# Reshaping a minibinder against a DUF2383 domain-containing protein

A phenylalanine stands out on the helical face of our target, a DUF2383 domain-containing protein from Gammaproteobacteria, with valines beside it and basic side chains close by. The starting design is a 75-residue minibinder.

Target sequence: MSETACFLHDLIQISRDGTEFYEEAARTVSDKKLSRVFTDMAKAKTTLADNLLVELKPGTKPGAKSIDLVSDVVQTYAGIGRGFKAVNSAHITAMEQSETQIQGSLQKVVMDRDNSFVIRVLAKQYVHTAENLKAELRSRKRSLA

Starting binder sequence: MKISKKRLDSIKKFLKEIIEEIAEEMKENGDEDIEEELLEIMEKVINAQPDFVDNDDLKELFKSIKDYIRKYFKK

Nothing here is measured at the bench: the structures and the changes in binding are all computed.

That phenylalanine is target F117, and binder residues I22, E25 and M26 from helix 1 gather around it with I41 from helix 2. Binder glutamates pair with target R113, R120 and K124. Each variant is made from, and compared with, the best design so far, which we call the parent sequence.

## Variant 1: L15->N

Binder L15 lies in helix 1 and has no lasting contact with the target. With asparagine here, predicted affinity rises, and this becomes the parent sequence. N15 has no stable partner either, although binder F52 now rests against target K43 and binder I18 leaves target K124. These contacts do not readily explain the gain.

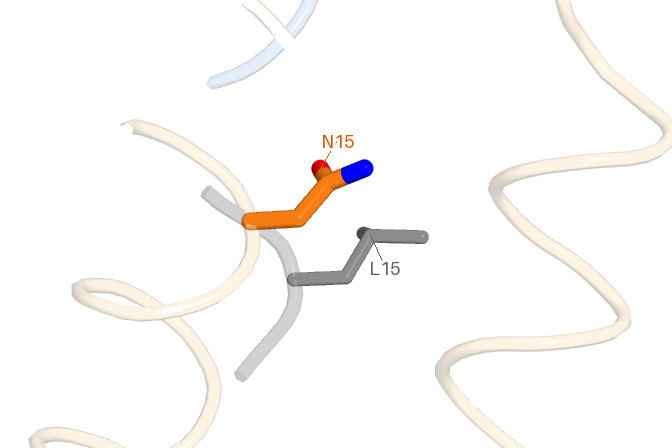
L15->N, with the old side chain gray and the new one orange; target residues, otherwise blue, are too distant to be drawn. Throughout, dashed lines are the polar contacts of just the one model drawn; a bond that most other predictions lack is treated as absent in the text.

## Variant 2: A48->I

In helix 2, binder A48 sits against target N51 and hydrogen-bonds to it through the backbone. The modelled interface deteriorates with isoleucine. I48 reaches target L122 as well as N51, but the backbone bond is gone, as is a salt bridge from binder D51 to target K43. Despite new contacts elsewhere, the branched side chain probably fits poorly here.

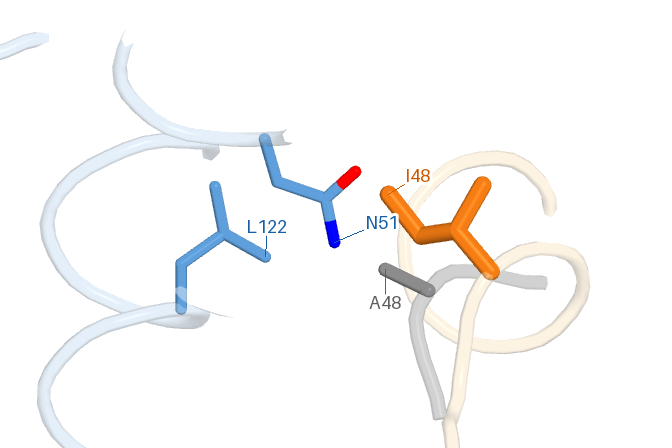
A48->I beside target N51 and L122.

## Variant 3: E21->R

This substitution reverses the charge of binder E21, which forms a salt bridge from helix 1 to target K124. Predicted affinity is lower. R21 finds no regular partner, and the binder's loop loosens its hold on target K43. The simplest reading is that the target's K124 needs a carboxylate opposite it.

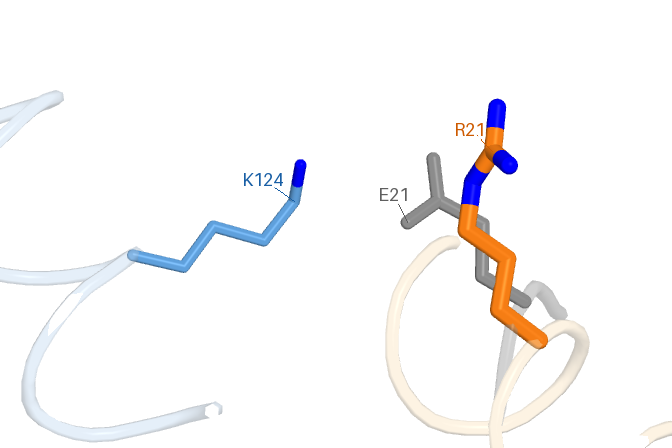
E21->R shown with target K124.

## Variant 4: E25->S

A turn further along, binder E25 lies against target R113 and F117 and makes salt bridges with R113 and R120. Serine is predicted to be severely damaging. It still touches F117, but a short, neutral side chain cannot replace the ion pairs with the arginines, which likely accounts for the loss.

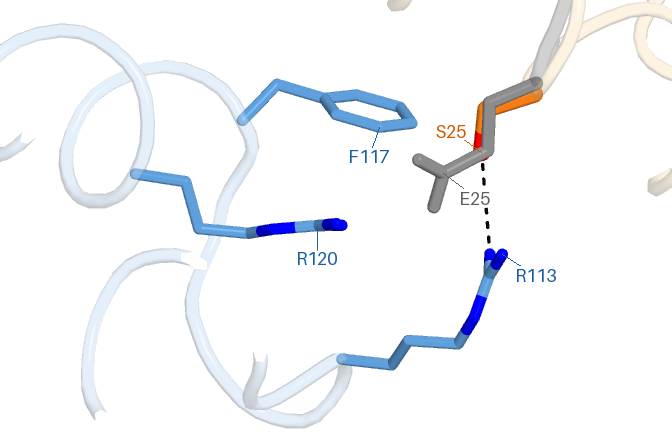
E25->S among target R113, F117 and R120.

## Variant 5: V45->G

Binder V45, in helix 2, contacts target V121, and its backbone hydrogen-bonds to target Q125. The modelled interface improves when the side chain is removed, so G45 joins N15 in the parent sequence.

Glycine only grazes V121 and Q125, but helix 1 changes partners: binder N15 now hydrogen-bonds to Q125, binder I18 returns to target K124, and both I18 and I22 leave V121. Glycine usually costs helix stability, but here the space it frees may let the neighbouring helix settle more favorably.

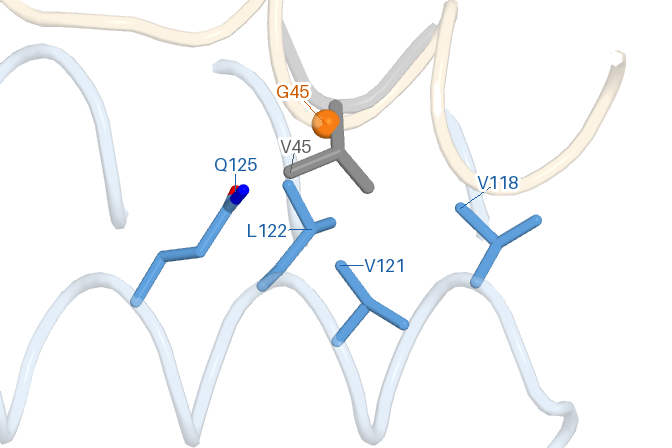
V45->G facing target V118, V121, L122 and Q125.

## Variant 6: I3->Y

Binder I3 belongs to the N-terminal loop and makes no persistent target contact. Predicted affinity falls sharply with tyrosine. The ring brushes target D40 and E136, binder R7 gains a salt bridge to E136, and binder Q49 gains a hydrogen bond to target Q125. The added contacts leave so large a drop unexplained.

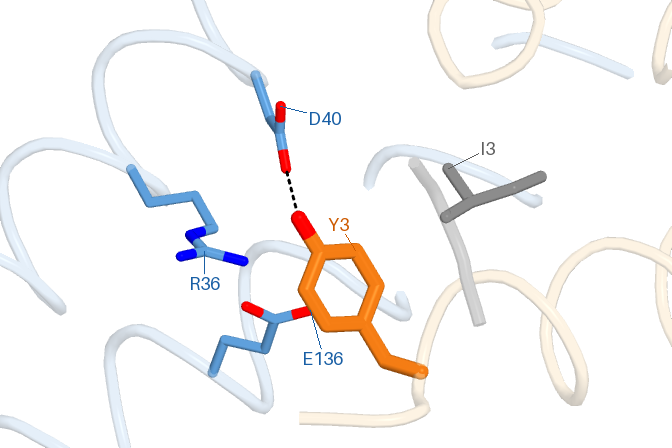
I3->Y near target R36, D40 and E136, with the old binder laid onto the new pose.

## Variant 7: I41->Y

From helix 2, binder I41 covers the hydrophobic patch formed by target F117 and V118. With tyrosine in its place, predicted affinity is much lower. Y41 touches the same residues, and binder M42 picks up target V121. The trouble is presumably shape or polarity: a long ring tipped with a hydroxyl may suit this patch less than a compact aliphatic group.

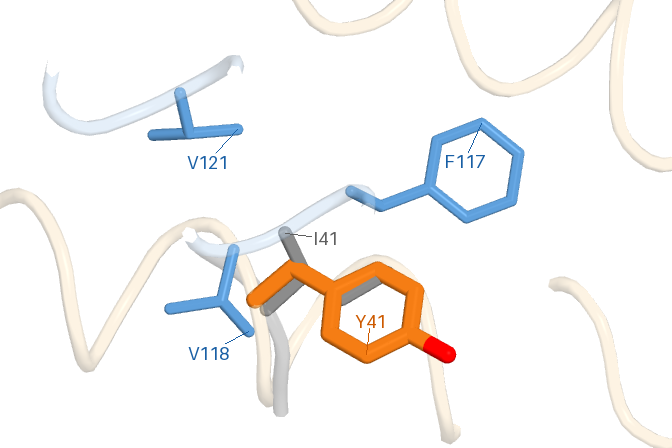
I41->Y against target F117, V118 and V121.

## Variant 8: I22->L

Binder I22 contacts target F117 from helix 1, and here it is exchanged for its isomer. The substitution is predicted to be tolerated, with essentially no change, and the parent sequence keeps isoleucine. Leucine meets the same ring, suggesting that the exact branching matters little at this position.

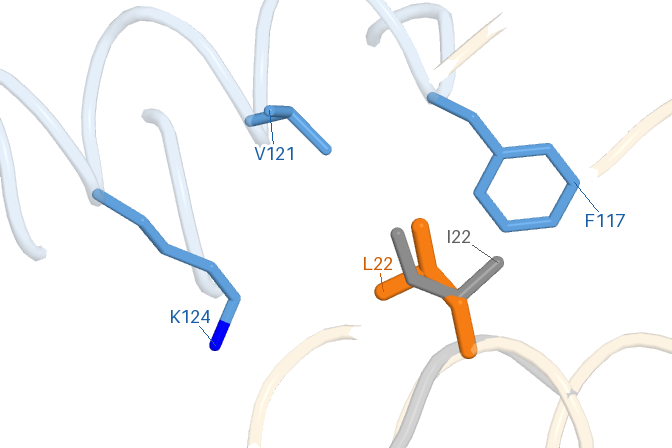
I22->L with target F117, V121 and K124.

## Variant 9: A48->T

In the current parent sequence, binder A48 still rests on target N51, though without the backbone hydrogen bond. Threonine makes the modelled interface deteriorate badly. Like isoleucine, it touches target N51 and L122, and like isoleucine it branches at the beta carbon, which may be awkward in a closely apposed helix. The contacts do not say why the smaller residue costs more, and the parent sequences differ.

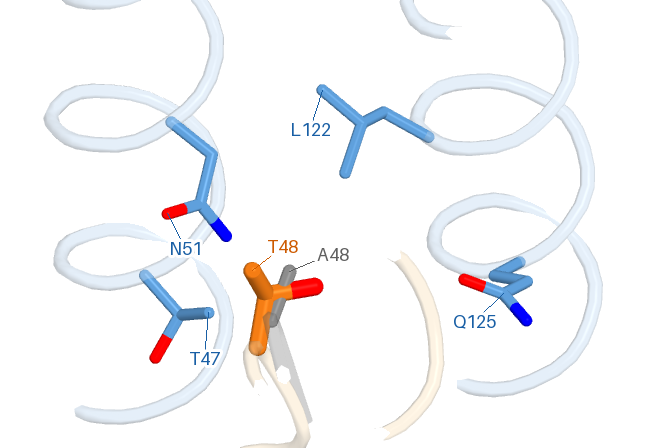
A48->T alongside target T47, N51, L122 and Q125.

## Variant 10: I11->F

Binder I11, in helix 1, makes only glancing contact with target H128. Phenylalanine is predicted to be damaging. Its ring does engage target Q125 and H128, and binder M42 and Q49 gain contacts, but binder R7 comes away from target N132. The extra bulk may disturb the polar arrangement at this end of the site.

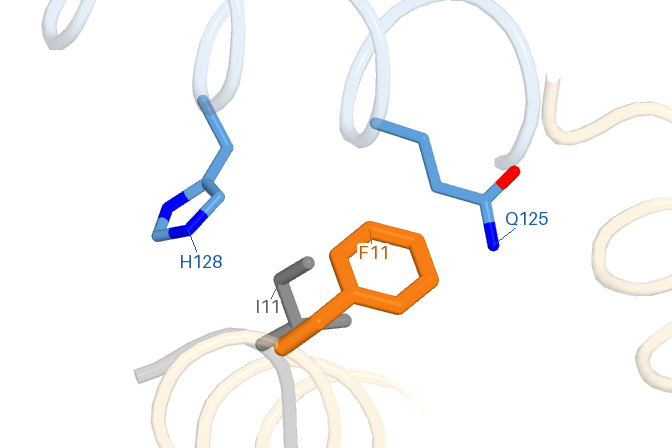
I11->F next to target Q125 and H128.

## Variant 11: R7->Q

Early in helix 1, binder R7 hydrogen-bonds to target H128 and T129 and leans on N132. Predicted affinity falls when it becomes glutamine. Q7 gives up those partners and merely skims target E136. Although still polar, it seems to lack the reach and the spread of hydrogen-bond donors that arginine supplies.

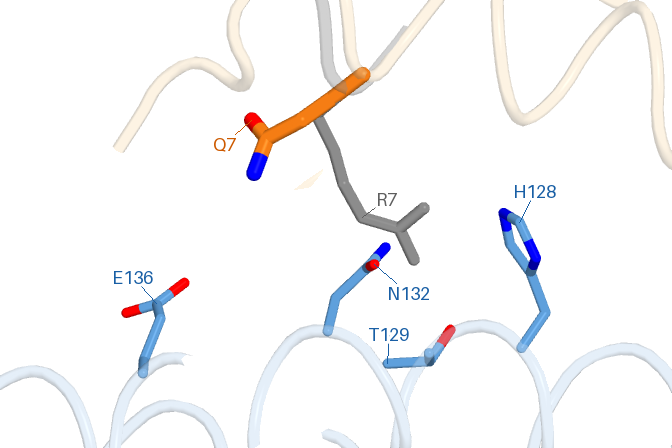
R7->Q with target H128, T129, N132 and E136.

## Variant 12: N15->S

Binder N15 in helix 1, now hydrogen-bonded to target Q125, is shortened to serine. This variant's predicted affinity is lower than that of the parent sequence. S15 holds no consistent contact, and Q125 bonds to the backbone of binder G45 instead. Asparagine may offer a combination of length and polarity that neither serine nor the original leucine has, although its initial advantage appears without this bond.

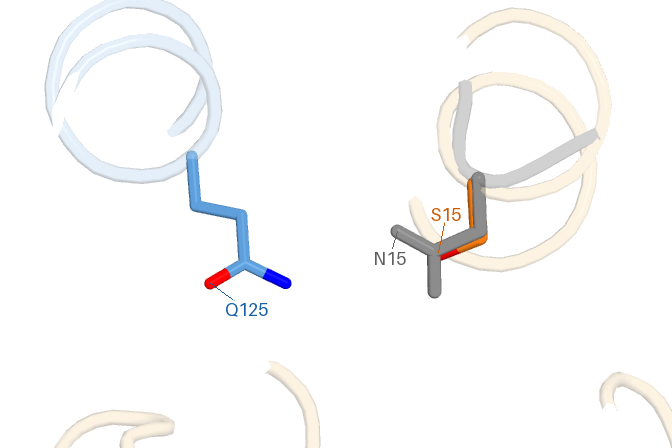
N15->S opposite target Q125.

## Variant 13: G45->M

Methionine puts a side chain back in helix 2, where binder G45 lightly touches target V121 and Q125. The modelled interface deteriorates. M45 makes fuller contact with both, but binder N15 loses its bond to Q125 and binder I41 loses target V118. The N15 bond is also missing in the valine-bearing parent sequence that glycine displaces, so a side chain here plausibly obstructs better interactions nearby.

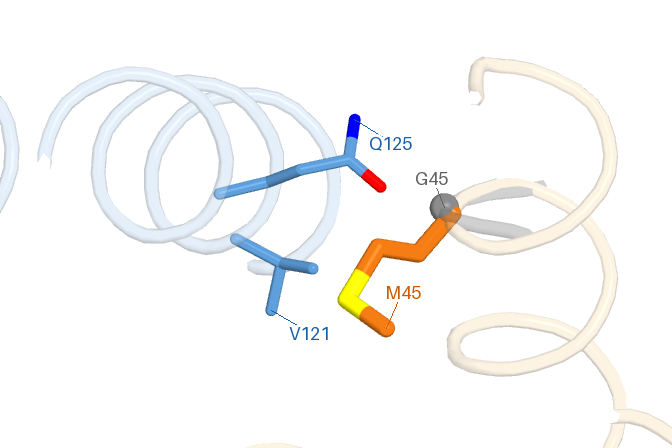
G45->M beside target V121 and Q125.

## Variant 14: E25->R

Binder E25, the helix 1 partner of target R113, F117 and R120, now takes a positive charge. Predicted affinity falls steeply, and the binder adopts a different pose. There R25 forms salt bridges with target D40 and E136, bonds through its backbone to R140, and lies against V37 and the like-charged R36. Repulsion from R113 and R120 probably disfavors the original pose. Together with the serine result, this argues for an acid at position 25.

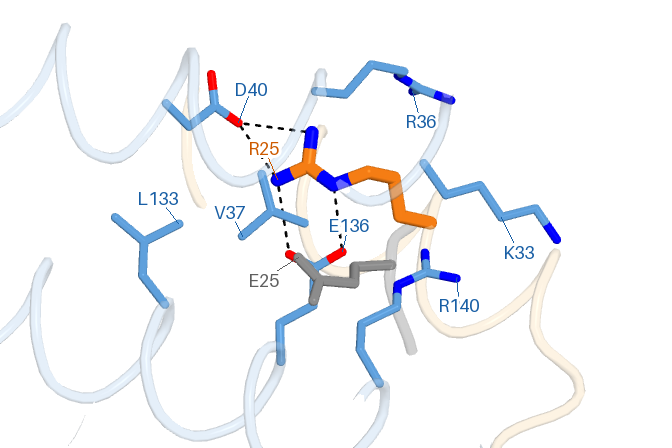
E25->R near target R36, V37, D40, E136 and R140, with the old binder superimposed on the new pose.

## Variant 15: I18->A

Binder I18, midway along helix 1, lies against target K124. Trimming it to alanine is predicted to be highly damaging. A18 scarcely reaches the lysine, and target Q125 trades its bond with binder N15 for one with the G45 backbone, while gaining contact with binder F14. Isoleucine's bulk likely supports the aliphatic stem of K124 and helps keep helix 1 in position.

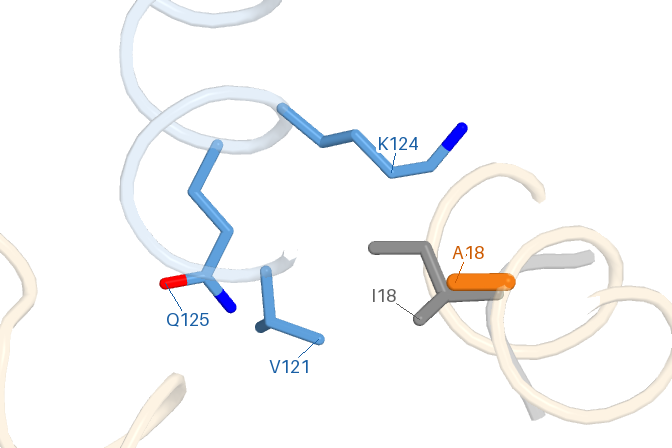
I18->A with target V121, K124 and Q125.

## Variant 16: P50->I

In the loop after helix 2, binder P50 nestles against target K43 and A44. Predicted affinity is lower with isoleucine. I50 makes no sustained contact, even though binder F52 picks up A44. Proline's restricted backbone may be what shapes the loop to meet this target helix.

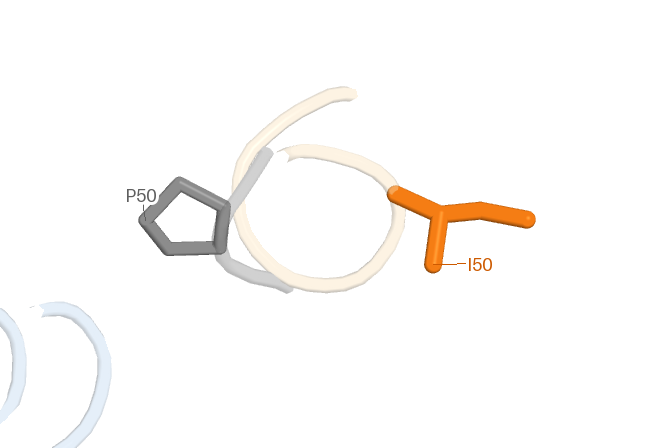
P50->I, with the old binder overlaid on the new pose and no target residue near enough to draw.

## The resulting design

The best design is variant 5, carrying L15->N + V45->G. Its predicted affinity is much higher than that of the starting design, and its interface is modelled with confidence.

Final binder sequence: MKISKKRLDSIKKFNKEIIEEIAEEMKENGDEDIEEELLEIMEKGINAQPDFVDNDDLKELFKSIKDYIRKYFKK

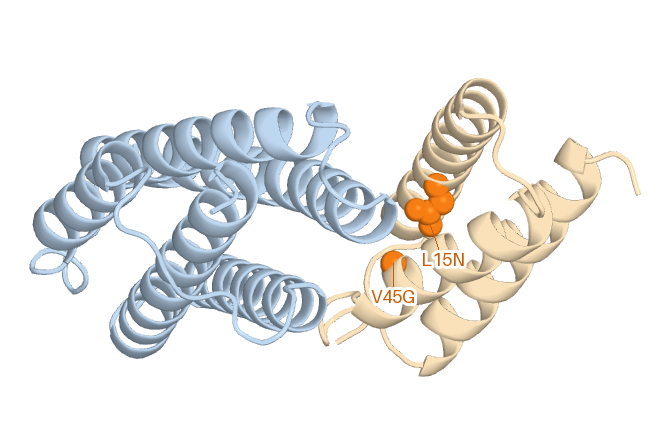
The final complex, with the target pale blue, the binder pale orange and the side chains that differ from the start as orange spheres.

## What this target wants from a binder

The predictions favor acidic side chains opposite the target's basic ones, above all binder E25 against R113 and R120, and also binder E21 against K124. Around target F117 and V118 they favor medium-sized aliphatic residues: isoleucine at binder position 41, and isoleucine or leucine at 22. Binder I18 appears to need its bulk against target K124.

Further along the site, the models prefer polar groups with enough reach, namely binder N15 for target Q125 and binder R7 for target H128, T129 and N132. They also prefer a low profile on helix 2, with glycine at 45 and alanine at 48, followed by proline at 50 against target K43 and A44. Binder S10, F14, M26, E28, K44 and F52 make contacts too, but no variant tests them.

The predictions disfavor removing or reversing the tested negative charges, beta-branching at binder position 48, and aromatic rings at 3, 11 or 41. Several of these substitutions add contacts while lowering predicted affinity, so each new contact has to be weighed against the fit of the whole interface.